# A minibinder against a DUF4252 domain-containing protein

Let's start with a tryptophan. It sits in a loop of our target, a DUF4252 domain-containing protein, beside strands lined with hydrophobic side chains, and a 76-residue minibinder is modelled against it. Nobody has measured binding here: every structure and outcome is a computed prediction.

Here is the target: MKKLLLLLFLIPASLLASGKKTPPAAVSFHMEGSAAEAPKFARKVNTLAGERYFRKVPEISSKDIVAFSPFPASDDRTYGIVFKLNPQASRRLQAATTMNTDKLLLALVNGQALGVVRIDKPVTDGLLVIWSGVQLKEIKLYDQIAPRIGEDQKAWKKRLKEEKKKK

And here is the starting binder: MNEKYEKEFEEFEKVLKKKGLSHHEALGIAMDIYEKLKKELDPDDEDYEELELLFADMLKLIEKSGEFADYRFRSA

That tryptophan is W131, met by the binder's helix 3 and the loop after it. Binder helix 2 lies across target V82, L127 and V129, and the binder's tail reaches target V116 and its neighbours. Each mutant is made from the running best and compared with it.

## The helices and the tail

In the presence of G20I, L27M and F68R, predicted binding appears greatly diminished. Originally, the backbone of binder G20 hydrogen-bonds to target K121, L27 rests on target V129, and F68 on W131. The mutant cannot be placed reliably, so we have no new contacts to inspect and cannot single out a substitution.

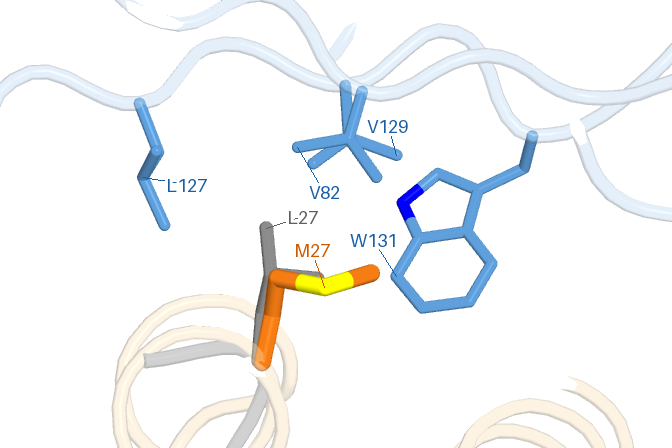
Binder L27M near target V82, L127, V129 and W131, with the old side chain gray, the new one orange and target residues blue. Only one of the repeated predictions is pictured each time, with dashes for its possible hydrogen bonds; the description keeps to bonds found in a majority of the models.

The A56R, F73Y, R74M variant, modelled in complex with the target, is seemingly a weaker binder. In helix 3, R56 trades alanine's contact with target P72 for a salt bridge to target D76. In the tail, Y73 leaves the patch around target V45, A113 and V116, and M74 takes over much of it. The binder shifts and its E35 loses a salt bridge to target K84, so the costs may extend beyond the substituted sites.

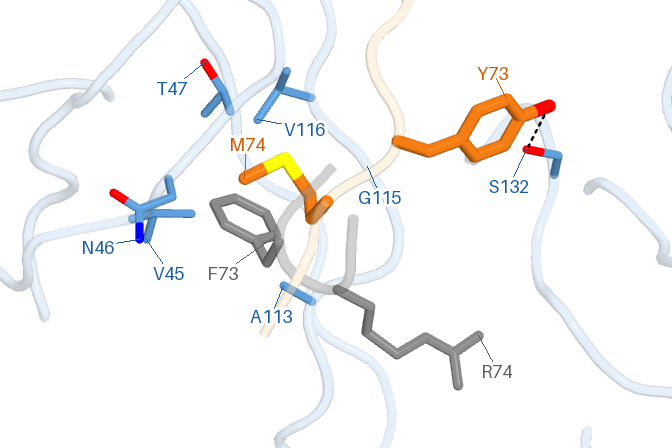
Binder F73Y and R74M near target V45, T47, A113 and V116, with the old binder overlaid on the new pose.

The E63H variant's predicted affinity decreases. This helix 3 histidine hydrogen-bonds to target S74 and touches W131, just as glutamate does, so the contacts don't explain the drop.

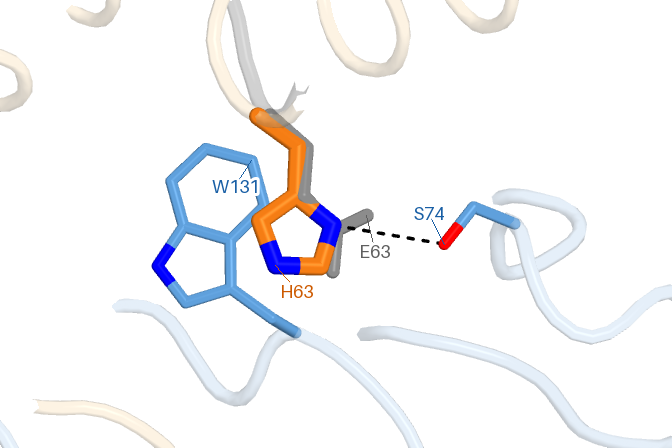
Binder E63H beside target S74 and W131.

F68Y and Y71F on the binder: predicted binding is flat against the running best. Y68 stays on W131, while F71 keeps target A49 and V116 and adds L104 and R118. These loop positions seem to tolerate either ring, and we still have the starting design.

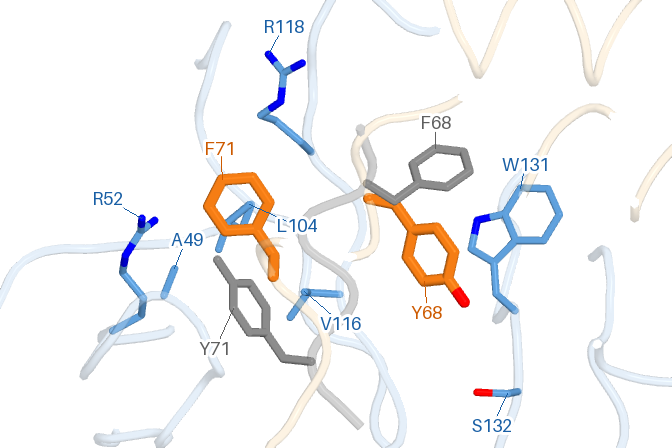
Binder F68Y and Y71F near target A49, L104, V116, R118 and W131, with the old binder overlaid on the new pose.

## Around the tryptophan and the loops

L59M is likely beneficial for binding, according to the prediction. Both side chains reach from helix 3 to target F71 and W131. With the partners unchanged, we can only infer that flexible, unbranched methionine fits those rings better. This mutant becomes the running best.

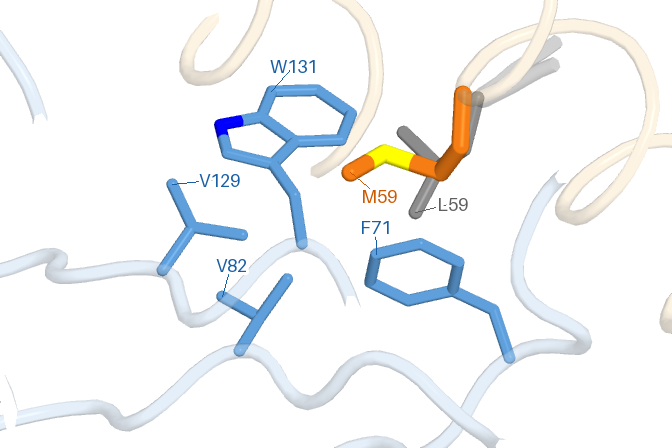
Binder L59M among target F71, V82, V129 and W131.

With H24F and D70E, predicted binding appears unaffected. In helix 2, F24 keeps target V123 but gives up histidine's contact with L127 and hydrogen bond to D125. Binder H23 gains a hydrogen bond to target D120, perhaps compensating. Position 70 goes from grazing target V116 to no lasting contact. Neither substitution is kept.

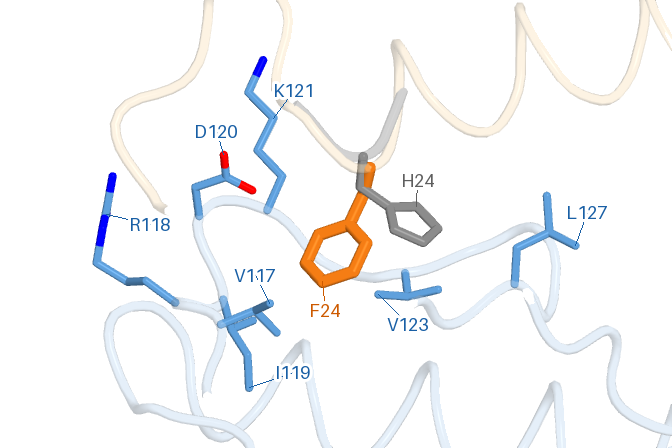
Binder H24F near target D120, K121, V123 and L127.

The modelled E67Q, R74N variant is seemingly no different as a binder. Neither original loop residue holds the target steadily, nor does Q67, and N74 only brushes target T47 and L48. The pose moves, but the running best stands.

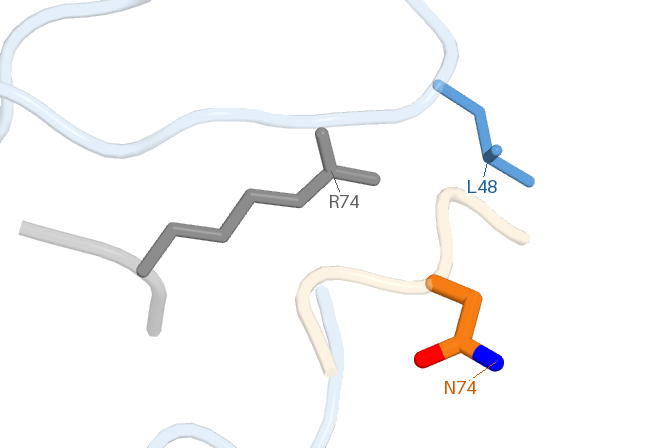
Binder R74N beside target L48, with the old binder overlaid on the new pose.

The E63M, G66A variant's computed affinity is maintained. M63 loses the hydrogen bond to target S74 but lies against F71, A73, S74 and W131, while position 66 stays out of contact. Nonpolar packing may make up for the bond. We keep neither substitution.

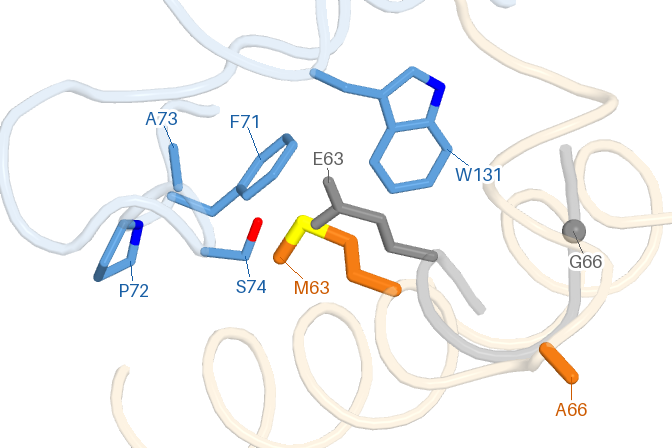
Binder E63M and G66A, with target F71, P72, A73, S74 and W131.

## Helix 2 and its neighbours

M31I, K38R and S75L on the binder: predicted binding is up. I31 keeps methionine's partners, target V82, L127 and I149. R38 gives up a hydrogen bond to the backbone of target I149, retains G150 and adds R148. In the tail, where serine had no steady partner, L75 meets target A113 and L114. The pose shifts, and binder A76 pairs backbone to backbone with target N46. Better tail anchoring is a plausible reason, though no substitution is isolated. All three carry forward.

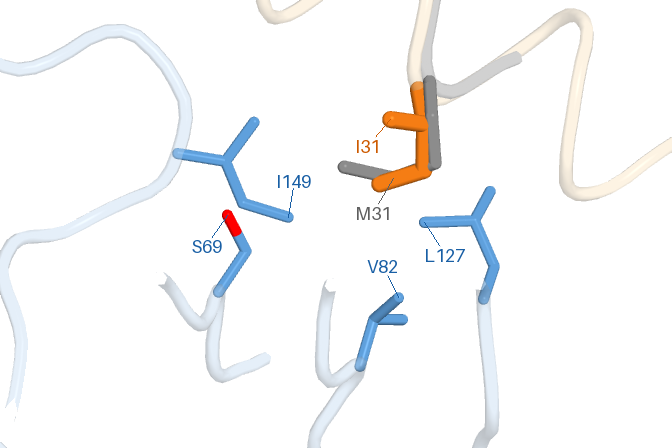
Binder M31I among target S69, V82, L127 and I149.

I31R with I62V is predicted to be severely detrimental to binding. The isoleucines had covered target V82, L127 and I149 from helix 2, and W131 from helix 3; now no trustworthy complex emerges. Putting a charge into that hydrophobic cluster could be costly, but the shorter valine may contribute too.

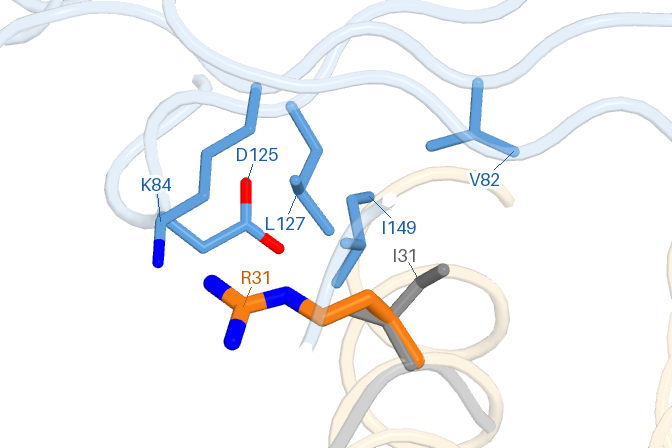
Binder I31R near target V82, K84, D125, L127 and I149.

In the presence of H24L, K39D and L75N, modelled binding appears sharply diminished. L24 only skims the target loop around V123 and cannot hydrogen-bond to D125. D39 loses lysine's contact with target G150, N75 lets go of A113 and L114, and the backbone pairing with target N46 disappears. Since the F24 mutant tolerated losing the D125 bond, that alone is an unlikely explanation.

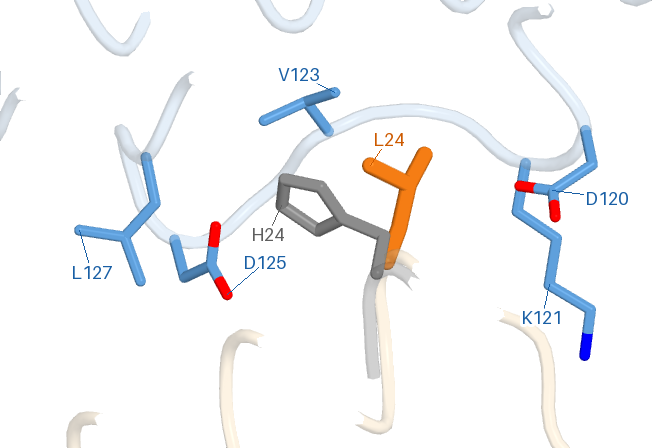
Binder H24L near target D120, K121, V123, D125 and L127.

The E25K, A56G variant is seemingly a weaker binder in the model. K25 loses glutamate's salt bridge to target K121, as we would expect from reversing the charge. G56 hardly reaches target F71 and P72, where alanine's methyl rested on P72, and glycine can also loosen a helix. Either substitution could matter.

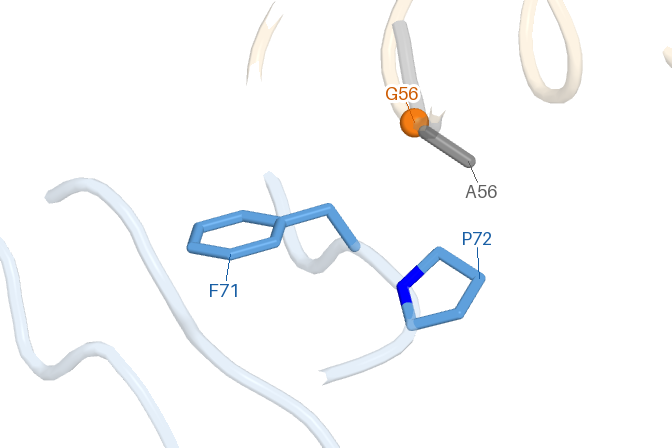
Binder A56G beside target F71 and P72.

## The strand edge and helix 3

The H24Q, F73I variant's predicted affinity increases. Q24 preserves the contact with target V123 and the hydrogen bond to D125, and adds a bond to the backbone of L127. By now F73 only grazes target V116, whereas I73 nestles against L104 and V116 and pairs with the V116 backbone. Isoleucine favors extended conformations, which may suit this strand edge. Binder D70 also gains a backbone hydrogen bond to target R118. The pair shares the credit and gives us a new running best.

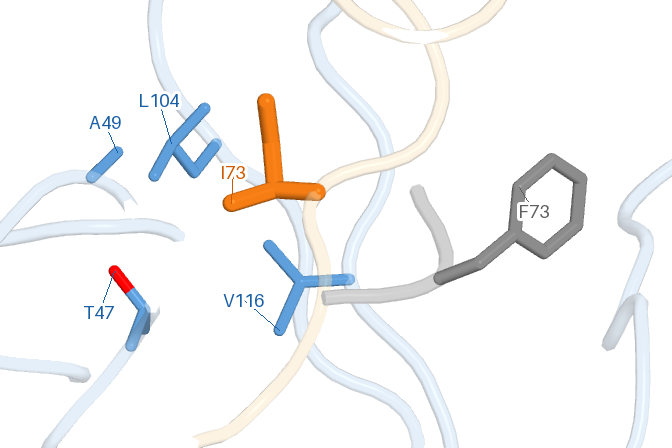
Binder F73I near target T47, A49, L104 and V116, with the old binder overlaid on the new pose.

F55H and E63H on the binder: computed binding is down. H55 keeps target S69 and F71 and adds a hydrogen bond to S69. H63 touches target S74 and W131 without glutamate's hydrogen bond, and binder F68 leaves W131. E63H was already unfavorable alone, so we cannot assume F55H is responsible.

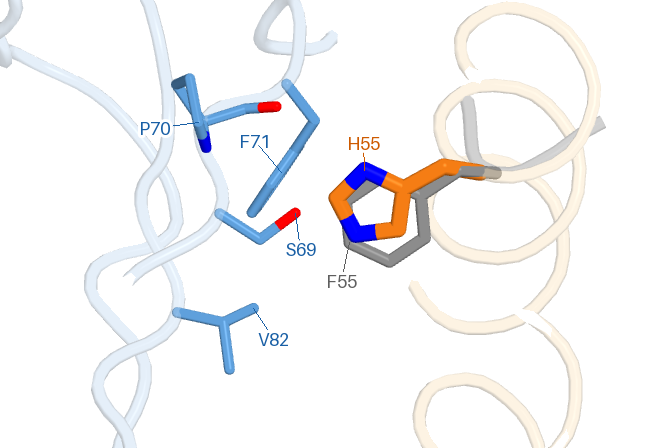
Binder F55H near target S69, P70, F71 and V82.

I62Y with D70V is likely, in the prediction, to be strongly detrimental to binding. Y62 still touches W131, but the binder shifts and its F68 loses that ring. V70 lacks aspartate's backbone hydrogen bond to target R118. The bulkier tyrosine may crowd the tryptophan, although the loop substitution could be just as important.

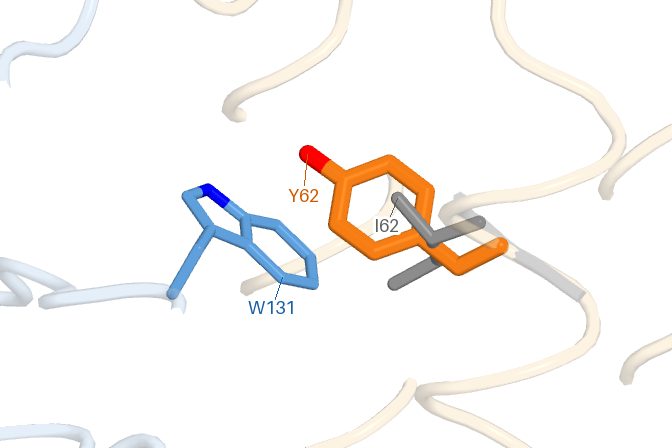
Binder I62Y beside target W131.

## The whole interface

The overall best carries H24Q, M31I, K38R, L59M, F73I and S75L. It is predicted to bind far better than the start, with a confidently modelled interface.

Here is its sequence: MNEKYEKEFEEFEKVLKKKGLSHQEALGIAIDIYEKLRKELDPDDEDYEELELLFADMMKLIEKSGEFADYRIRLA

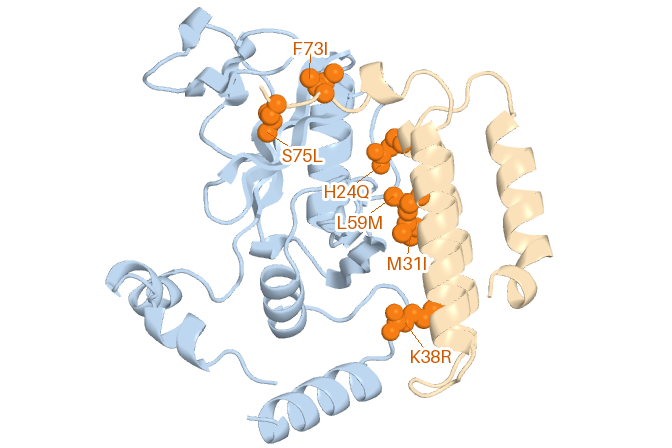
The final complex, with the target pale blue, the binder pale orange and side chains that differ from the start as orange spheres.

So what does this target want? The predictions favor hydrophobic cover for its F71 and W131, supplied by binder F55, M59, I62 and an aromatic at 68. Methionine at 59 is the only improvement isolated by a single substitution. Binder L27 and I31 supply nonpolar side chains for the cluster around target V82 and L127, and small A56 fits against target P72.

At the edges, the predictions favor glutamine at binder 24 for target D125 and the L127 backbone, and retain glutamates at 25 and 35 opposite target K121 and K84, with R38 and K39 beside target G150. In the tail, they favor aliphatic I73 and L75 against target L104, V116, A113 and L114, along with backbone pairing to target N46, L48, V116 and R118.

The clearest thing to avoid is histidine at binder 63, where glutamate or methionine serves. More tentatively, because these substitutions came in groups, the predictions disfavor arginine at 31 or 68, resizing I62, reversing the charge at 25 or 39, replacing A56, and a polar side chain at 75.